# A nanobody against a CENP-V/GFA domain-containing protein

The target was a CENP-V/GFA domain-containing protein from Gammaproteobacteria.

Target sequence: MVNKYYGSCLCGRVSYEVSGDFDAFYLCHCSRCQKDTGSAHAANLFAKAGRLVWLKGEADVTHYQHPGSLHTKSFCQCCGSALPSFSESINCVVVPAGSLDTPIPVTPTAKIFVANCAAWSADLSNVPSFDALPGQAKRDPK

Starting nanobody, numbered sequentially along the chain: DVQLQESGGGLVQAGGSLRLSCAASGSITSFTVIGWWRQAPGKEREFVARILSTGDIALADSVKGRFTISIDSAENTLALQMNRLKPEDTAVYYCFAVLGGGYWGQGTQVTVSS

The two are predicted to dock like this:
Amino acid sequence: MVNKYYGSCLCGRVSYEVSGDFDAFYLCHCSRCQKDTGSAHAANLFAKAGRLVWLKGEADVTHYQHPGSLHTKSFCQCCGSALPSFSESINCVVVPAGSLDTPIPVTPTAKIFVANCAAWSADLSNVPSFDALPGQAKRDPK
Amino acid sequence: DVQLQESGGGLVQAGGSLRLSCAASGSITSFTVIGWWRQAPGKEREFVARILSTGDIALADSVKGRFTISIDSAENTLALQMNRLKPEDTAVYYCFAVLGGGYWGQGTQVTVSS
């Protein structure tokens, strides 16, 4: 059976369909993924036999290839939201987890490149949690 | 915001038929995608069927030949006609739509007794 998943960018100009099954779900902590996302890691799903179809706004999708590396980024040129791409080097559809509007049927397979993780993100267990902005319902620290 | 409301679920014997409906706020023909997902107890939510704004239809292999998806423009509803139902079709059926972002209904239970 071939599953179908749907996603979009923040501004709604771009929508997509991915058909197939996800072979892996990685949380990548390498320095390029940190720079790319502005965050501790990139969260990507990988579909080796997957098929990506743009349903709306393909002309607003920008593809960036970082010189001298295999790192690529696809995003909405209007809002900057990360969007799927096809990686020729691994023959695979790569889907940013946060771009999906349909449920993700798998949990993360692994955290990868943790040796390169940002120091501030290495151990967050004692960081206070709030249900909303600070000053809202606080959750107990661990 | 798009609001979706499913109806038509219930209990039916194996081999029977059932018709689900999904009412939408706003014009259903303007959605980029509208369709059905289902979730059986203890399983992942899975794709059933969808219609694109172009009219293109896709169904999961497990329901091809038994289920039919359609839009009723006059009633502004999405329908799922389910024939030759099997116990394996027992699930909560969710309506899903894309209009800029994704939107889910609350689901309707379908139970197929053997």

Every structure and every reported effect rests on computed predictions, not on measurement.

## CDR3 beside target S8 and D101

The first trial made the swaps V33W/G100T/G101V in the binder. V33, in CDR1, had rested against target Y6. In CDR3, the backbone of G100 had formed a hydrogen bond to target S8, while G101 had grazed target S8 and D101. Put simply, the swaps were predicted to make the binder stick far less tightly.

No reliable binding pose emerged, and the starting sequence remained the working design. Tryptophan may have crowded target Y6, or two β-branched residues may have denied the loop a shape open to glycine, but the trial could not separate these effects.

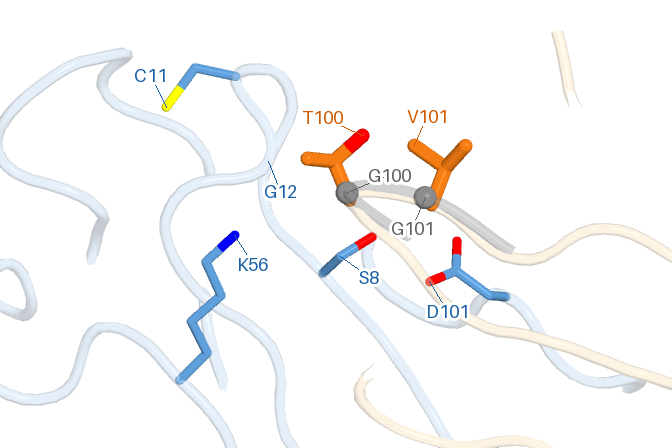
G100T and G101V near target S8 and D101, with old side chains in gray, new ones in orange and target residues in blue. Each close-up shows one of several predicted models, with close polar atoms joined by dashes; the description keeps to bonds found in a majority of the models.

The second trial tested G102N alone, at a CDR3 glycine whose backbone had hydrogen-bonded to target D101. Set against the working design, the variant was far inferior in predicted binding. It could not be placed on the target with confidence and was dropped. With its neighbors as they then stood, position 102 may have relied on the small size or backbone freedom of glycine.

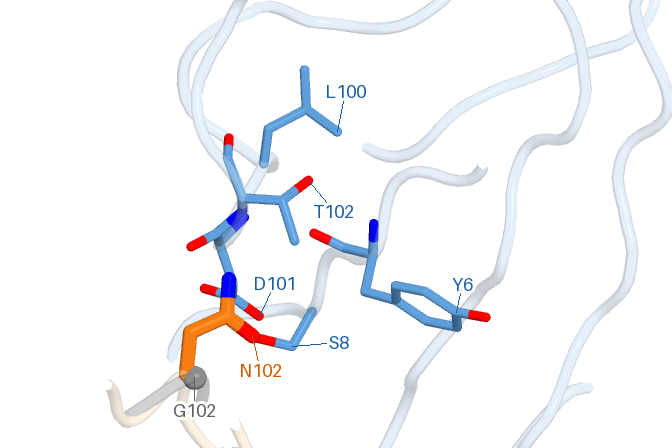
G102N with target Y6, S8, D101 and T102.

## CDR1, CDR2 and the edge near target L55

The third trial made S53N in CDR2, where the serine had no lasting contact with the target. The predicted consequence was weakened binding. The asparagine found no steady partner either, although binder D61 gained a hydrogen bond to the backbone of target M1. These contacts did not explain the loss, and the working design kept its serine.

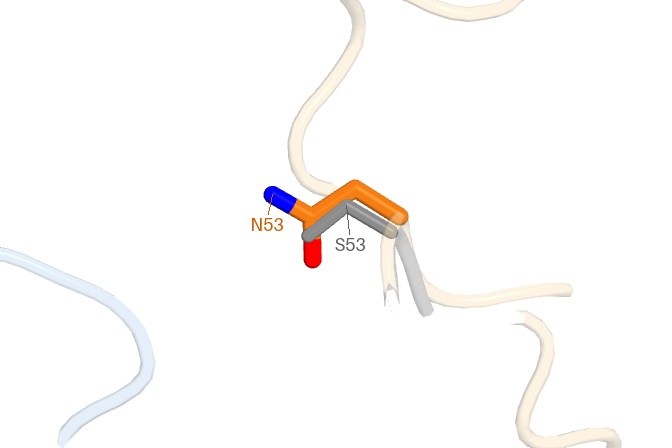
S53N, with no target residue close enough to be drawn.

The fourth trial combined T32D/T54N/G102A. Binder T32, in CDR1, had leaned on target L55, T54 in CDR2 had made no steady contact, and G102 had supplied its backbone bond to target D101. The mutant was expected to bind far less avidly than the working design.

It had no dependable pose and was set aside. A carboxylate is costly to bury against a leucine, and even alanine restricts a backbone more than glycine does, so either swap could have contributed.

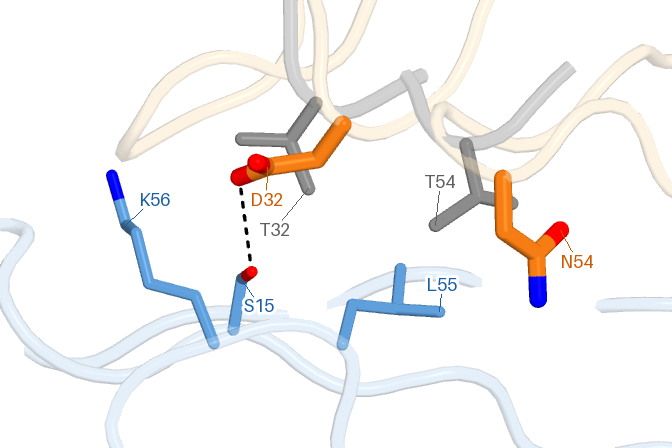
T32D and T54N with target S15, L55 and K56.

## CDR3 over target Y6

The fifth trial made F96Y/V98I/G102Y, all in CDR3. Binder F96 had lain against target Y6, D101 and T102, V98 had just reached target Y6 and S15, and G102 had bonded to target D101. Carrying these swaps, the nanobody was predicted to be a much weaker binder than the working design.

Its position on the target was uncertain, and it was not kept. Every swap added bulk, so crowding was plausible, though no one residue could be blamed.

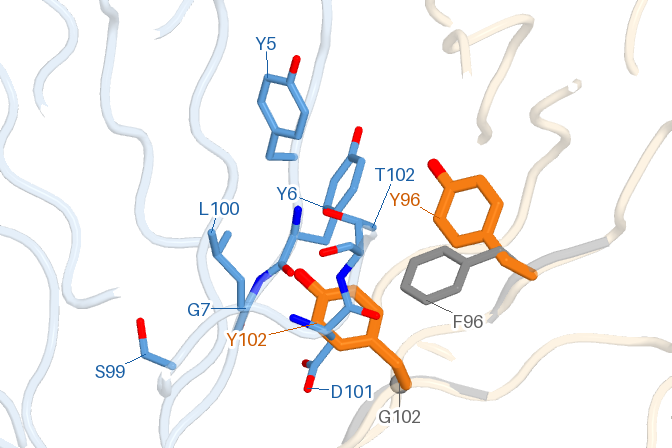
F96Y and G102Y with target Y6, G7, D101 and T102.

The sixth trial made S53N/V98Y/G101L. Binder S53 had lacked a steady partner, V98 had only brushed target Y6 and S15, and G101 had made glancing contact with target S8 and D101. With these swapped in, the nanobody ended up a stronger binder in the prediction and became the working design.

The new Y98 packed against target Y6 and D101 and formed hydrogen bonds to target D101 and the backbone of G7. Binder L101 only skimmed target D101, and N53 had no stable contact. In the framework, R45 and F47 gained backbone hydrogen bonds to target N3, against which F47 also settled. In exchange, binder W37 lost its contact with target T102, R45 its contact with target P103, and R50 its hydrogen bond to target Y6.

Tyrosine seemed the likeliest source of the gain. Its ring could span a gap that valine left open, and its hydroxyl suited the polar groups beyond.

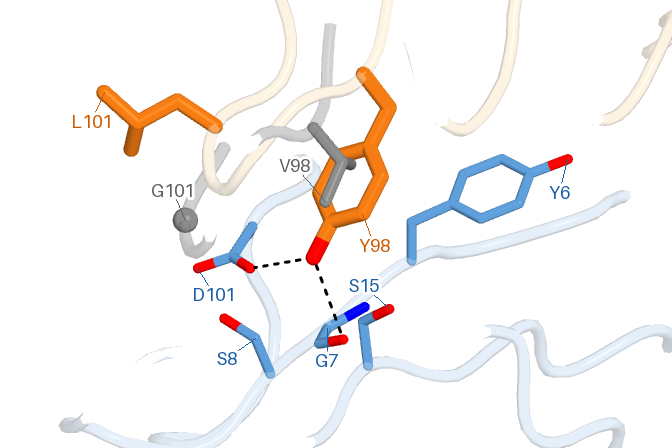
V98Y and G101L with target Y6, G7, S8, S15 and D101.

The seventh trial made Y98V, keeping N53 and L101. It removed the tyrosine that had engaged target Y6, G7 and D101. Put simply, the swap made the modelled binder hold the target far less tightly.

No convincing pose remained, and Y98 stayed in the working design. This single swap showed that the other two new residues could not sustain the improvement by themselves. It did not distinguish the value of the ring from that of the hydroxyl.

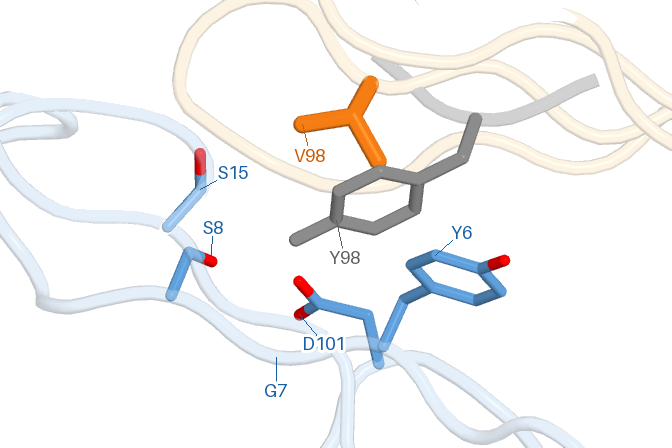
Y98V with target Y6, G7, S8, S15 and D101.

## CDR2 across target K4, E17 and L55

The eighth trial made V33W/R50K/L101N. Binder V33 had touched target Y6, and L101 had skimmed target D101. R50, in CDR2, had formed a salt bridge with target E17 while lying near the like charge of target K4. Compared with the working design, the variant's computed binding was far inferior.

It yielded no trustworthy pose and was discarded. Lysine kept the positive charge but lacked the reach and broad hydrogen-bonding head of arginine, which may have mattered at target E17. V33W had now appeared in two large losses, though never alone.

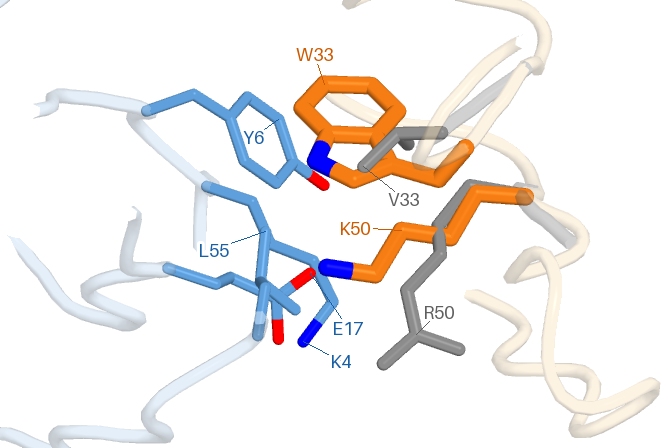
R50K and V33W with target K4, Y6, E17 and L55.

The ninth trial made L52M in CDR2, where the leucine had nestled against target L55. The consequence was weaker predicted binding. Methionine only grazed target V53 and L55, and a new contact between binder V33 and target L55 did not make up the difference. A compact, branched side chain probably fitted this hydrophobic patch better than a long, flexible one, and the swap was not adopted.

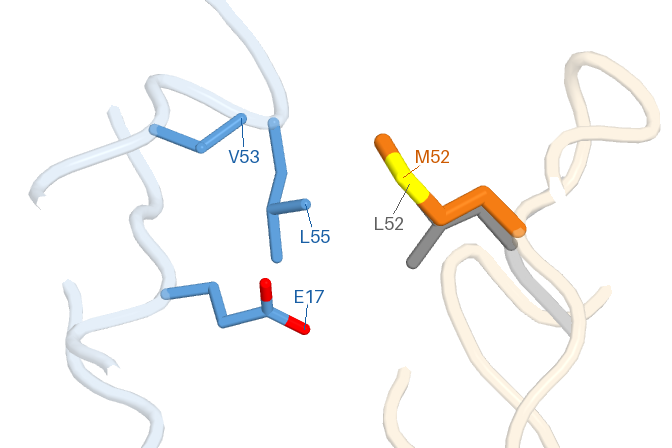
L52M with target E17, V53 and L55.

The tenth trial combined T32H/R50H/A58D. Binder T32 had rested on target L55, R50 had paired with target E17, and A58 in CDR2 had lightly touched target K4. The mutant was expected to bind much less avidly than the working design.

No pose could be assigned with confidence, and the working design stood. Aspartate might have been attracted to target K4, but histidine is short and mostly uncharged, and at position 50 it probably could not replace the salt bridge. An imidazole at position 32 may also have fitted poorly.

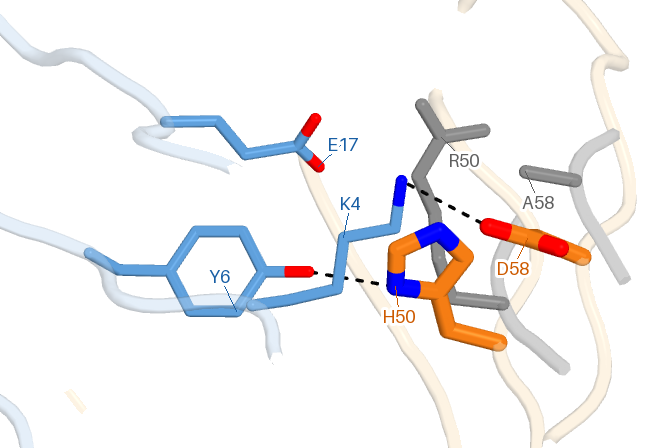
R50H and A58D with target K4, Y6 and E17.

The eleventh trial made L52I/A58S/G102N. Binder L52 had packed against target L55, whereas A58 had merely brushed target K4, and G102 by now only grazed target D101. Carrying these swaps, the nanobody was predicted to be a stronger binder, and it became the working design.

I52 preserved the packing with target L55, S58 hydrogen-bonded to target K4, and N102 bonded to the backbone of target D101. Binder W37 also came against target K4, and N53 found the backbone of target L55 with a hydrogen bond, while the contacts of R45 and F47 with target N3 disappeared.

Turning marginal contacts into hydrogen bonds was a plausible source of the gain, although no swap was isolated. G102N had been very harmful by itself in the starting design. Its acceptance here suggested that the surrounding changes, perhaps Y98 and L101, had altered what the loop could accommodate.

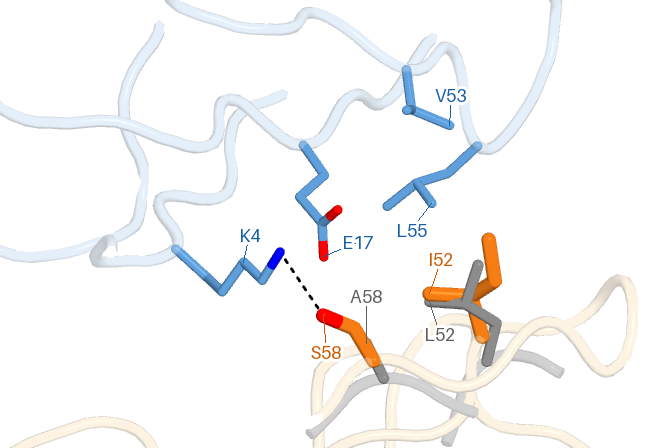
L52I and A58S with target K4, E17, V53 and L55.

## The CDR3 aromatics and their surroundings

The twelfth trial made T32D/I52V/F96L. Binder T32 had sat at the fringe of target L55 and K56, I52 had pressed on target L55, and F96 had lain against target Y6. Once the swaps were in, the nanobody ended up a far weaker binder by prediction.

It lacked a reliable pose and was dropped. The smaller residues at 52 and 96 may have loosened two hydrophobic contacts at once. Any attraction between binder D32 and target K56 was evidently too little to compensate.

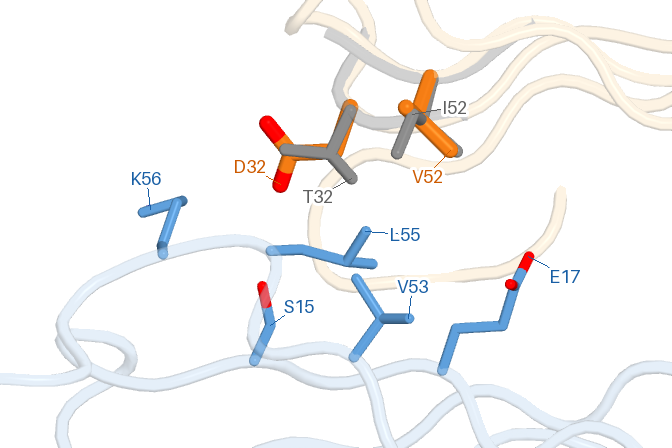
T32D and I52V with target V53, L55 and K56.

The thirteenth trial made R50I/S58N/F96H. These binder positions had provided the salt bridge to target E17, the hydrogen bond to target K4 and ring packing against target Y6, respectively. In short, the swaps were predicted to leave the binder far less tightly attached.

The complex had no well-defined arrangement, and the swaps were not kept. Isoleucine removed the like charge near target K4 but also gave up the partner for E17. The more polar ring at 96 and the longer side chain at 58 could have added to the loss.

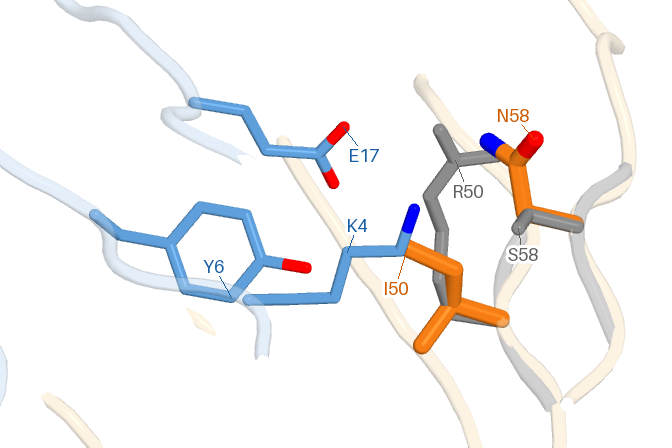
R50I and S58N with target K4, Y6 and E17.

The fourteenth trial made T32I/F96L/Y98S. Binder T32 had brushed target L55 and K56, and F96 had met target Y6. Y98 had packed against target Y6, L55 and D101 while bonding to D101 and the G7 backbone. Set beside the working design, the variant was far inferior in modelled binding.

It gave no credible pose and was abandoned. Both aromatic rings were gone, and serine's hydroxyl probably could not reach as far as tyrosine's. The result agreed with that of Y98V, though the accompanying swaps may have shared the blame.

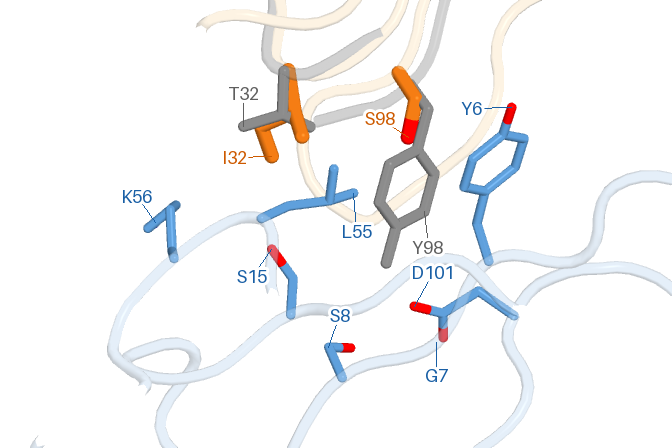
Y98S and T32I with target Y6, G7, L55, K56 and D101.

The fifteenth trial combined T32N/R50K/Y98F. Binder T32 had bordered target L55 and K56, R50 had bridged to target E17, and Y98 had joined ring packing to its hydrogen bonds with target G7 and D101. The computed consequence was greatly weakened binding.

The pose was again uncertain, and the working design was unchanged. Phenylalanine kept the ring and lysine the charge, so the loss hinted that the tyrosine hydroxyl, the arginine head group or both were important. An effect of T32N could not be excluded.

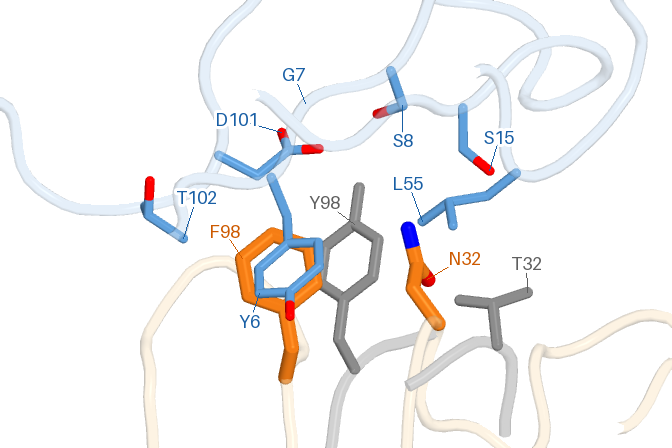
Y98F and T32N with target Y6, G7, L55 and D101.

The sixteenth trial made L99D in CDR3, where the leucine had no persistent contact with the target. The mutant was expected to bind more avidly than the working design, and it took that design's place.

Aspartate made no steady contact either, so the contacts did not explain the gain. A charged residue may simply have suited an exposed loop position better than a hydrophobic one, or helped to hold the neighboring Y98 in place.

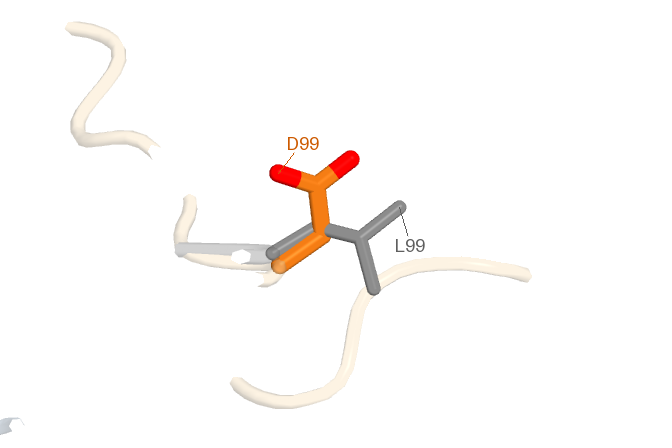
L99D, with no target residue near enough to be drawn.

## The interface as a whole

The best design carried L52I/S53N/A58S/V98Y/L99D/G101L/G102N. Its predicted binding was far better than that of the starting nanobody, and its interface was modelled with confidence.

Final sequence: DVQLQESGGGLVQAGGSLRLSCAASGSITSFTVIGWWRQAPGKEREFVARIINTGDISLADSVKGRFTISIDSAENTLALQMNRLKPEDTAVYYCFAYDGLNYWGQGTQVTVSS

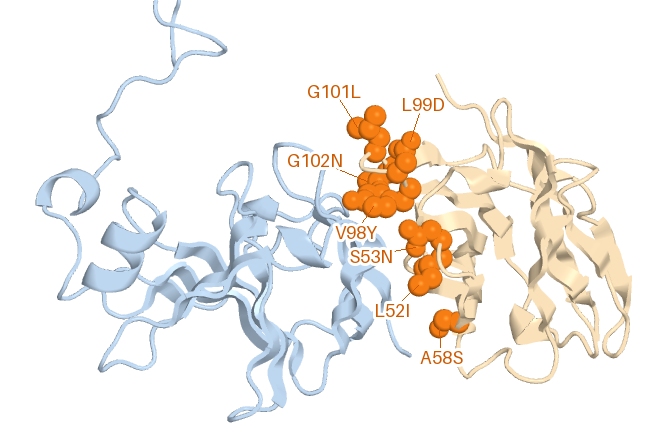
The whole final complex, with the target in pale blue, the binder in pale orange and side chains that differ from the start as orange spheres.

The predictions favored a binder that surrounded target Y6 with hydrophobic and aromatic side chains, here V33, W37, F96 and Y98. The clearest preference was for tyrosine at 98, which also hydrogen-bonded to target D101 and the G7 backbone. Across the target's strands, the favored design offered arginine at 50 to E17, a branched hydrophobic residue at 52 to L55, and a small hydroxyl side chain at 58 to K4. Away from direct contact, aspartate was preferred to leucine at 99.

Asparagines at binder positions 53 and 102 reached the target backbone in the final design, but each had been harmful alone in the starting one, so neither was a safe swap out of context. Single swaps argued against valine at 98 and methionine at 52. On the weaker evidence of combined swaps, the predictions also discouraged tryptophan at 33 and the replacement of T32, R50 or F96.